Mutating a minibinder against a bacterial flavodoxin-like fold domain-containing protein

Target sequence: MSNPLVIVAHPDLSQSRINAKWIAALRQEPSIAVDDLYGRYPDEVIDVQAEQQRLASHERIVLQFPFHWYNCPPLLKKWLDVVLEHGWAYGHGGDALKGKQLGIAVSTWSKPEDYRKDGRYGRTMDELTSPFEVTALRVGMRYLPGFFLNGVGDIDDQQLAANALAYRAHVQQGERASR

Starting binder sequence: GLSEEERREIAAPLLVEGFALDRQLLAAEASGAPGAADRANSLRKQIRRTFDEAFDYDPESESQPEVVKIIYRFQ

Structure prediction before any mutation:
Amino acid sequence: MSNPLVIVAHPDLSQSRINAKWIAALRQEPSIAVDDLYGRYPDEVIDVQAEQQRLASHERIVLQFPFHWYNCPPLLKKWLDVVLEHGWAYGHGGDALKGKQLGIAVSTWSKPEDYRKDGRYGRTMDELTSPFEVTALRVGMRYLPGFFLNGVGDIDDQQLAANALAYRAHVQQGERASR
Amino acid sequence: GLSEEERREIAAPLLVEGFALDRQLLAAEASGAPGAADRANSLRKQIRRTFDEAFDYDPESESQPEVVKIIYRFQ
Repeated sequence: MSNPLVIVAHPDLSQSRINAKWIAALRQEPSIAVDDLYGRYPDEVIDVQAEQQRLASHERIVLQFPFHWYNCPPLLKKWLDVVLEHGWAYGHGGDALKGKQLGIAVSTWSKPEDYRKDGRYGRTMDELTSPFEVTALRVGMRYLPGFFLNGVGDIDDQQLAANALAYRAHVQQGERASR
Repeated sequence: GLSEEERREIAAPLLVEGFALDRQLLAAEASGAPGAADRANSLRKQIRRTFDEAFDYDPESESQPEVVKIIYRFQ
């Protein structure tokens, strides 16, 4: 059973256009749990045990964030560092996440064309986000296709509404029934 | 081609224009007037084009704190 958990890490979600719209669409589905990381930890002190318990109760985890310098915002990085603990997520006895699914959902200012071999950055979104893929492999999770929205300044409200529905469907669909 | 100083000189007024457009965007988003949503959509595209032109001339302009705040708010 997939019972998705989406962890959104946006430093100022109340001012966000894309990430807030994504969350609004997810919250229309009762089967999707949404956790606002910056909202839960405004002092950036993470309750590791509470986060581990939350992860343990879900089979699909999606990390949602805006690109900050081709990576995630710092609180999400801290969350990974402290929550994916030796003896829980990896190492001796660390099989708590084994067989679960991990995906990412990322928004960017730069256009899709910039994220091509012949583009401004010379790297694809998959290449730039590969540390999340390696993290999934390290802790025994299956890595899902990423959901990317590039060039957010070019997206009007109608396009964003359609994209948000596509995002929700992506979160719900994920892993194949015969896992 | 253009020197670094010439590139900065071309980019600076584009950033100023982008900041002025962003002030108009915030006003449109706060408005309940008819057409405000369409105006906001148009302003976002103008801001993007204006900033991207500035960044093309002077890539360092993309790192300015006020520019970064707007980029994050768009997301």

All structures and binding outcomes here are predictions from computer-generated interfaces, not measurements.

The starting binder is the reference for the first trial, Arg44→Asn. In the binder's second helix, Arg44 forms a salt bridge with target Asp157 and lies against the like-charged target Arg17. True or false: variant and reference are predicted to bind about equally? False; the variant fares far worse. No reliable pose emerges, so the lost salt bridge is only a plausible cause.

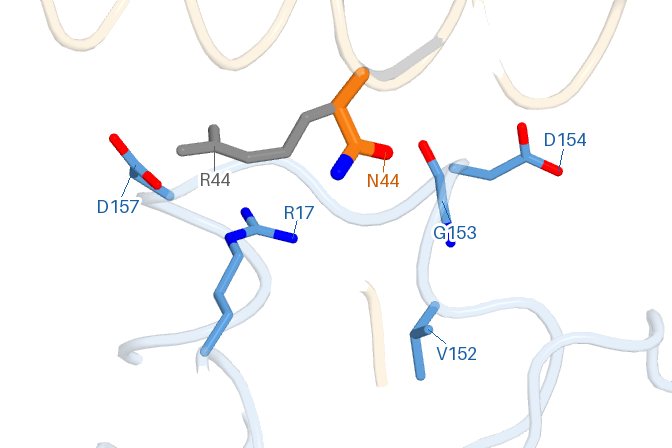
Arg44→Asn overlaid on the earlier pose near target Arg17 and Asp157, with the old side chain gray, the new one orange and target residues blue. Here and below, any dashes link polar atoms that lie close in one sampled model; the text counts only contacts that most of the models share.

Ile71→Asp/Tyr72→Ser alters the fourth helix, where Ile71 touches target Trp109, and Tyr72 touches target His68 while its backbone hydrogen-bonds to target His10. Is this a stronger predicted binder? No, it is about the same. Asp71 still meets Trp109, and Ser72 loses His68 but keeps the backbone bond, suggesting that neither original side chain is essential.

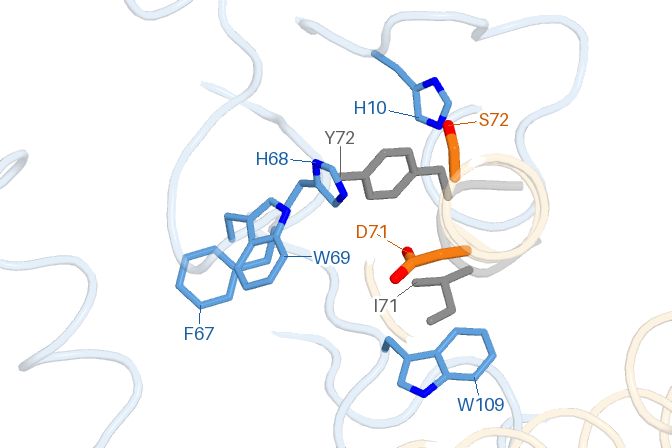
Ile71→Asp/Tyr72→Ser near target His10, His68 and Trp109.

Glu62→Leu/Gln75→Ile replaces a third-helix residue paired with target Arg120, along with the binder's last residue. Gln75 rests against target Pro66, Ser107 and Thr108, its side chain hydrogen-bonding to Ser107 and the backbones of Phe67 and Thr108. Would this be a stronger or weaker candidate? Weaker, the prediction suggests. Leu62 only grazes Trp109, while binder Asp56 takes over Arg120. Ile75 keeps the packing but has no polar side chain, a likely cost in a site so rich in hydrogen-bond partners, though the mutations are not separated.

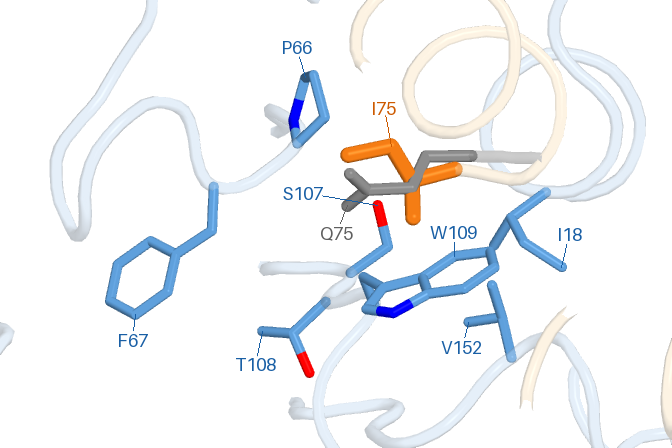
Gln75→Ile among target Pro66, Phe67, Ser107 and Thr108.

Arg44→Gln/Asp52→Lys replaces the partner of target Asp157 and a second-helix residue that hydrogen-bonds to target Trp109. Can it be regarded as beneficial? No, it is predicted to be detrimental. Gln44 bonds to the backbone of target Gln15, and Lys52 pairs with target Asp154 but approaches the like-charged Lys111. These gains apparently fail to repay the lost bonds and binder Asn41's lost contacts with target Asp156 and Asp157.

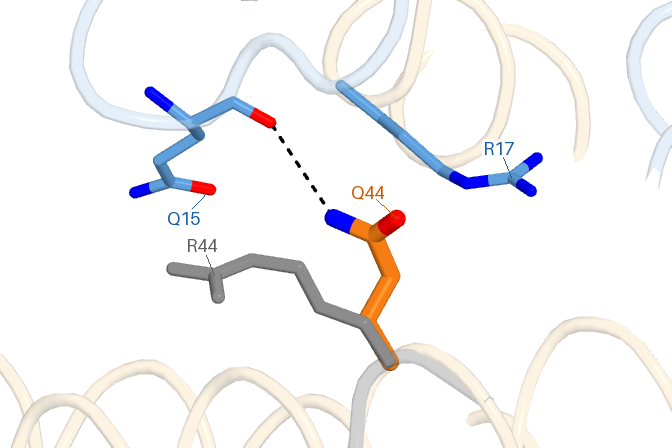
Arg44→Gln near target Gln15 and Arg17, with the old binder overlaid on the new pose.

Tyr72→Lys changes only the residue touching target His68 and bonding to His10. Which word fits its predicted binding, stronger or weaker? Weaker, by a wide margin. Lys72 still touches His68, but the backbone bond disappears, as do the bonds from binder Gln75 to target Ser107 and binder Asp52 to target Trp109. The binder's tail may be seated less well.

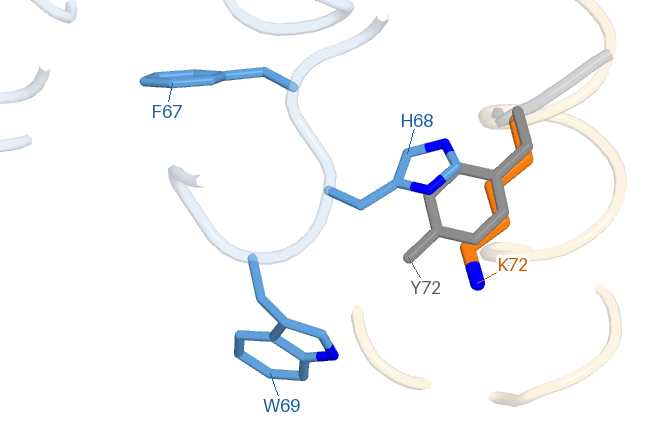
Tyr72→Lys beside target Phe67, His68 and Trp69.

Ala37→Arg/Phe55→Met changes two second-helix residues: Ala37 hardly reaches target Asp157, and Phe55 lies against target Trp109. True or false: predicted binding stays about equal? False; it is worse. Arg37 touches Asp157 without a salt bridge, Met55 only skims Trp109, and binder Asp52 switches from Trp109 to target Lys111. Poorer coverage of the tryptophan may be responsible.

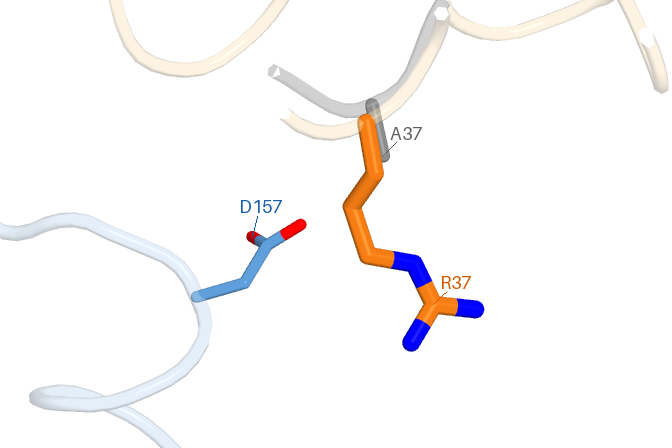
Ala37→Arg beside target Asp157.

In Arg48→Tyr/Tyr72→Ala, the outgoing second-helix arginine touches target Trp109, Lys111 and Gly153 and pairs with Asp154, while Tyr72 contacts target His68 and His10. Is the variant expected to bind more strongly? No, about as well. Tyr48 hydrogen-bonds to the backbones of Trp109 and Lys111, perhaps offsetting the lost salt bridge. Ala72, like serine earlier, retains the backbone bond to His10.

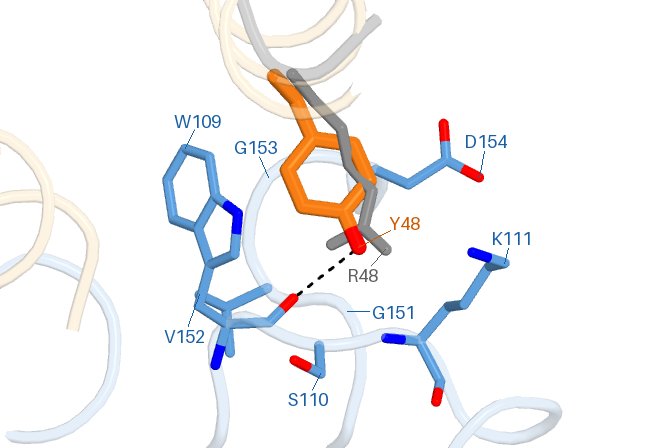
Arg48→Tyr near target Trp109, Lys111, Gly153 and Asp154.

Tyr72→Phe removes just the hydroxyl from the ring beside target His68. Would that make a stronger or weaker candidate? Weaker, according to the model. Phe72 keeps His68 but loses the backbone bond to His10, and binder Asp52 again leaves Trp109. Both ties at position 72 keep the His10 bond and both losses lack it, so it may matter more than side-chain size. Why phenylalanine disrupts it is unclear.

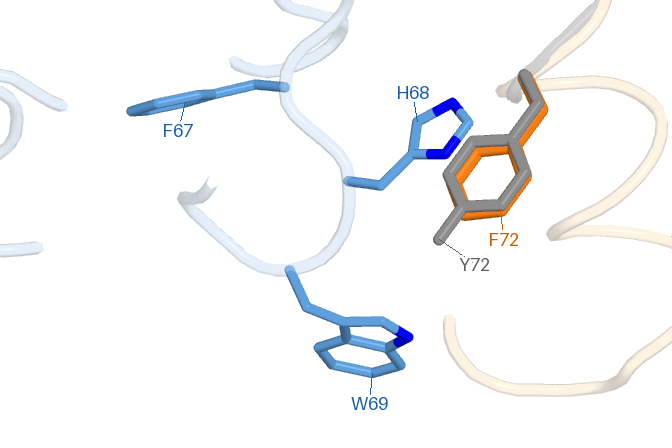
Tyr72→Phe beside target Phe67, His68 and Trp69.

Arg44→Ile/Phe55→Asn replaces the salt bridge to target Asp157 and a ring against target Trp109. Does this benefit engagement? No, the computed effect is harmful. Ile44 touches target Arg17 and Gly153 but cannot pair with an acid, and Asn55 leaves Trp109, just brushing target Arg120. Either loss could contribute.

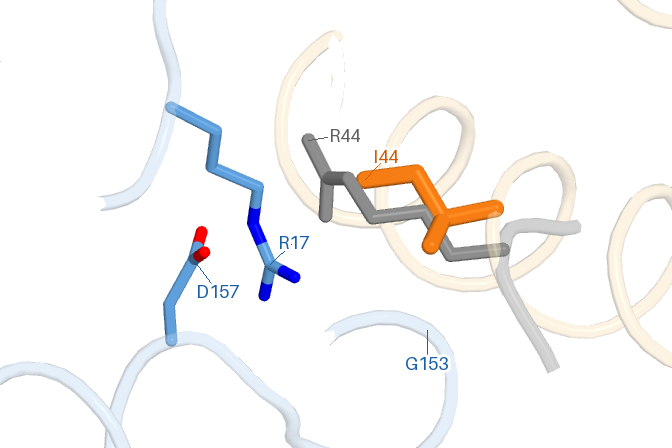
Arg44→Ile near target Arg17, Gly153 and Asp157.

Phe51→Tyr/Phe74→Leu changes two rings that meet target Trp109, from the second and fourth helices; Phe74 also touches target Gly153. Is modelled binding stronger or weaker? Much weaker. Tyr51 holds no lasting contact, and Leu74 keeps Trp109 but misses Gly153. The phenylalanines probably fit this surface closely, although their separate contributions are unknown.

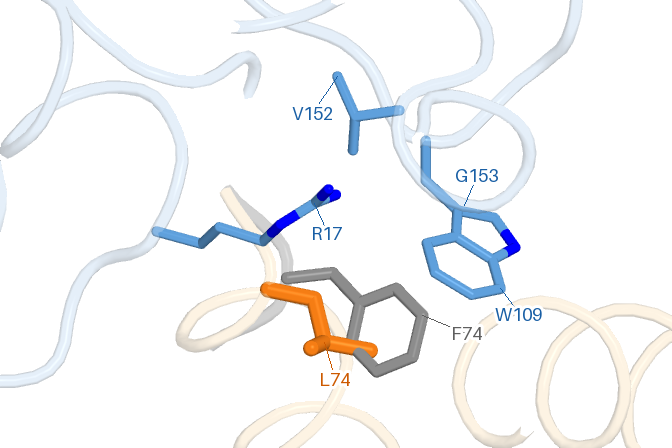
Phe74→Leu near target Trp109, Val152 and Gly153.

Lys45→Asn/Phe74→Trp replaces a second-helix lysine resting on target Asp154 and enlarges the ring against target Trp109 and Gly153. True or false: predicted binding matches the reference? False; it is far worse. With no trustworthy pose, contacts offer no explanation, though tryptophan may be too bulky here.

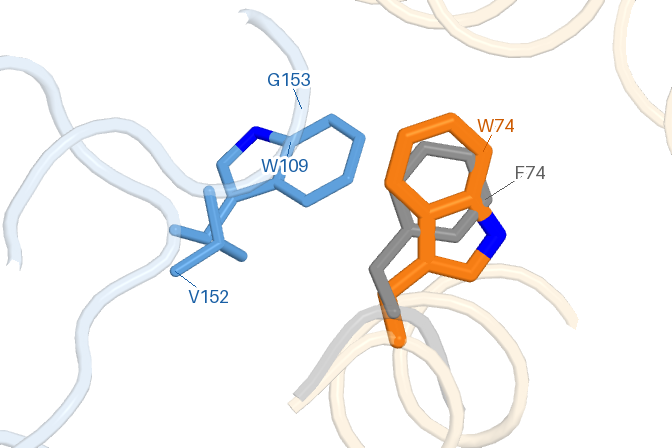
Lys45→Asn's companion mutation, Phe74→Trp, near target Trp109, Val152 and Gly153.

In Asn41→Tyr/Arg44→Asn, Asn41 starts out touching target Asp156 and bonding to the backbone of Asp157, the salt-bridge partner of Arg44. Is this a stronger predicted binder? No, a far weaker one. Tyr41 hydrogen-bonds to Asp157, but Asn44 scarcely reaches target Arg17, and binder Arg48 abandons Asp154 for the like-charged Arg17. Asn44 alone also fares badly, making it the likelier cause.

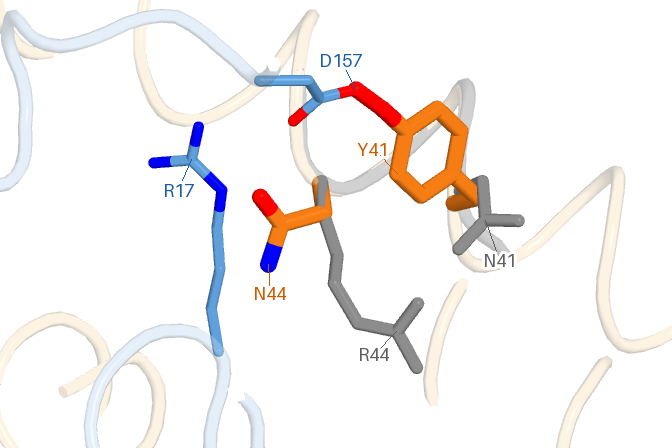
Asn41→Tyr/Arg44→Asn near target Arg17 and Asp157, with the old binder overlaid on the new pose.

Glu62→Arg reverses the charge of the residue paired with target Arg120. Would it be a stronger or weaker candidate? Stronger, the model indicates, and it becomes the reference. Arg62 only brushes target Trp109, Ser110 and Tyr121. Binder Asp56 now pairs with Arg120, and binder Tyr72 gains target Pro11 and Pro66, although Asn41 loses its bond to Asp157. The benefit seems indirect, and the Asp56 pairing cannot guarantee it, since that also appears with Glu62→Leu/Gln75→Ile.

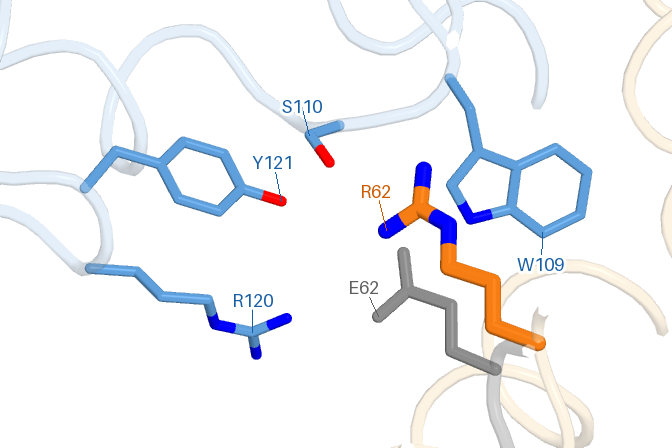
Glu62→Arg near target Trp109, Ser110, Arg120 and Tyr121.

Arg62→Tyr/Phe74→Ile replaces the new arginine, loosely touching target Trp109, and the ring against target Trp109 and Gly153. Can this be called beneficial? No, it is predicted to be very damaging. Tyr62 bonds to Trp109, but Ile74 misses Gly153, binder Phe51 and Asp52 lose Trp109, and binder Arg44 loses its salt bridge. All three Phe74 replacements accompany large losses, which implicates that ring, though none is tested alone.

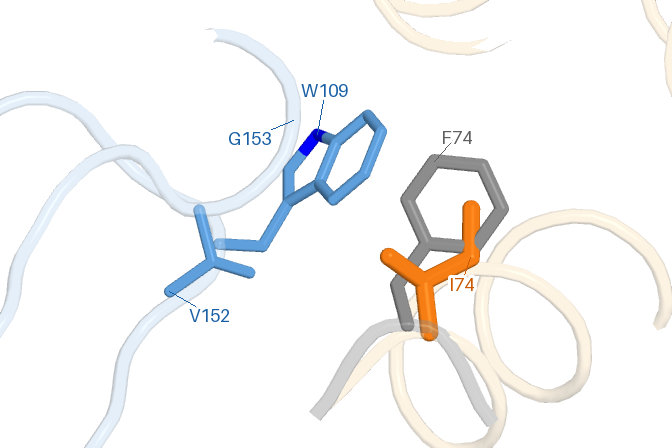
Phe74→Ile near target Trp109, Val152 and Gly153.

Ala12→Glu/Arg48→Gln changes a first-helix residue with no consistent target contact, plus the arginine that touches target Trp109 and Gly153, pairs with Asp154 and sits near the like-charged Lys111. Stronger or weaker in the prediction? Stronger, and both mutations enter the reference. Glu12 makes no lasting contact, while Gln48 hydrogen-bonds to the backbones of Trp109 and Gly153. Binder Lys45 gains a backbone bond to Gly153, and Asn41 regains its bond to Asp157. A neutral amide plausibly suits these backbone groups and avoids repelling Lys111, but Glu12 may also contribute.

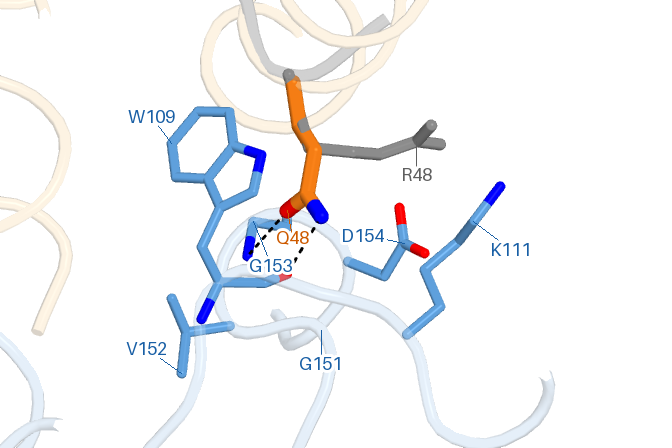
Arg48→Gln near target Trp109, Lys111, Gly153 and Asp154.

Ile71→Gln puts a polar side chain where isoleucine touches target Trp109. True or false: variant and reference are expected to bind about equally? True, and the reference stays. Gln71 keeps the contact, as aspartate did, so the position appears tolerant of polar groups.

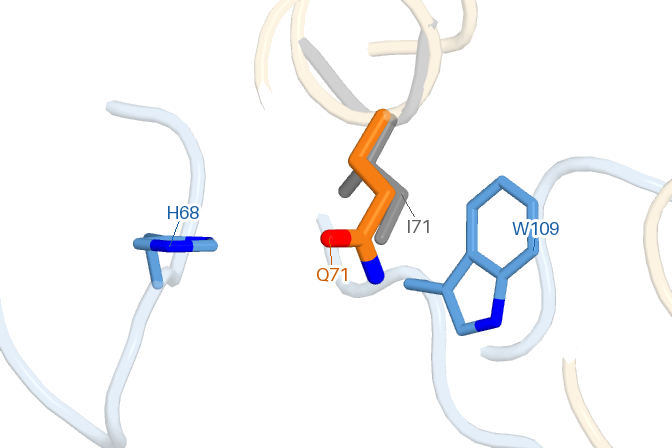
Ile71→Gln near target His68 and Trp109.

Asp52→Ser/Val68→Ile changes the residue hydrogen-bonded to target Trp109 and a fourth-helix valine touching target His68. Is the variant a stronger predicted binder? No, it is weaker. Ser52 still bonds to Trp109 and Ile68 still touches His68, so the contacts do not explain the decline.

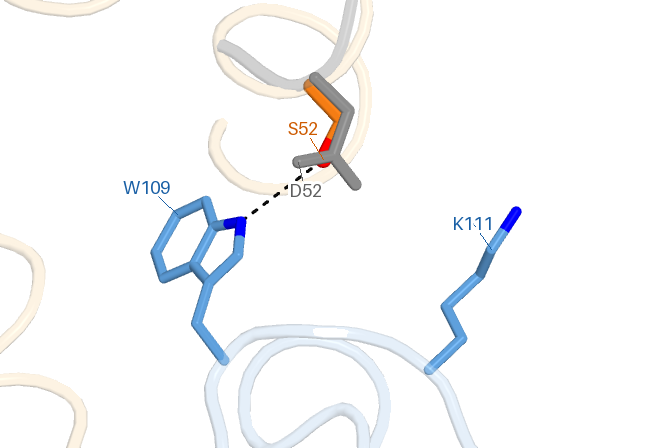
Asp52→Ser near target Trp109 and Lys111.

The best design overall carries Ala12→Glu/Arg48→Gln/Glu62→Arg and is predicted to bind far better than the start, with a confidently modelled interface.

Final binder sequence: GLSEEERREIAEPLLVEGFALDRQLLAAEASGAPGAADRANSLRKQIQRTFDEAFDYDPESRSQPEVVKIIYRFQ

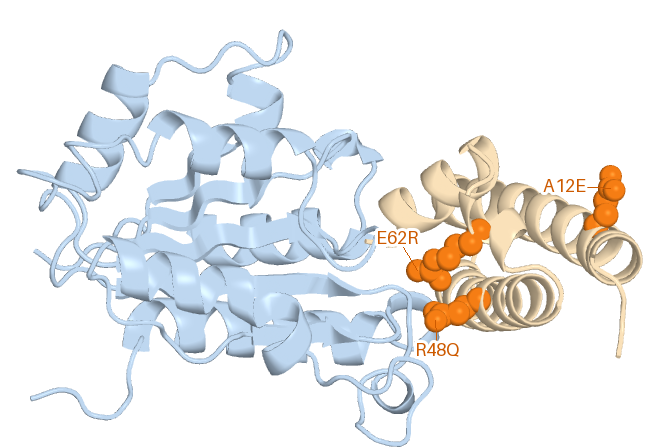
The final complex, with the target pale blue, the binder pale orange and side chains differing from the start as orange spheres.

The predictions favor a binder that surrounds target Trp109 with Phe51 and Phe74, supported by a hydrogen bond from Asp52. Along the second helix, they favor Arg44 paired with target Asp157, a neutral hydrogen-bonding Gln48 against the backbones of target Trp109 and Gly153, and Asp56 facing target Arg120. Arginine is preferred to glutamate at 62 despite little direct contact. In the tail, they favor keeping the backbone bond from position 72 to target His10 and the polar Gln75 anchored beside target Ser107 and Thr108, while position 71 is forgiving.

The predictions discourage uncharged residues at 44 and lysine or phenylalanine at 72. On the less certain evidence of paired mutations, they also discourage replacing Phe51, Asp52, Phe55 or Phe74, or making position 75 hydrophobic.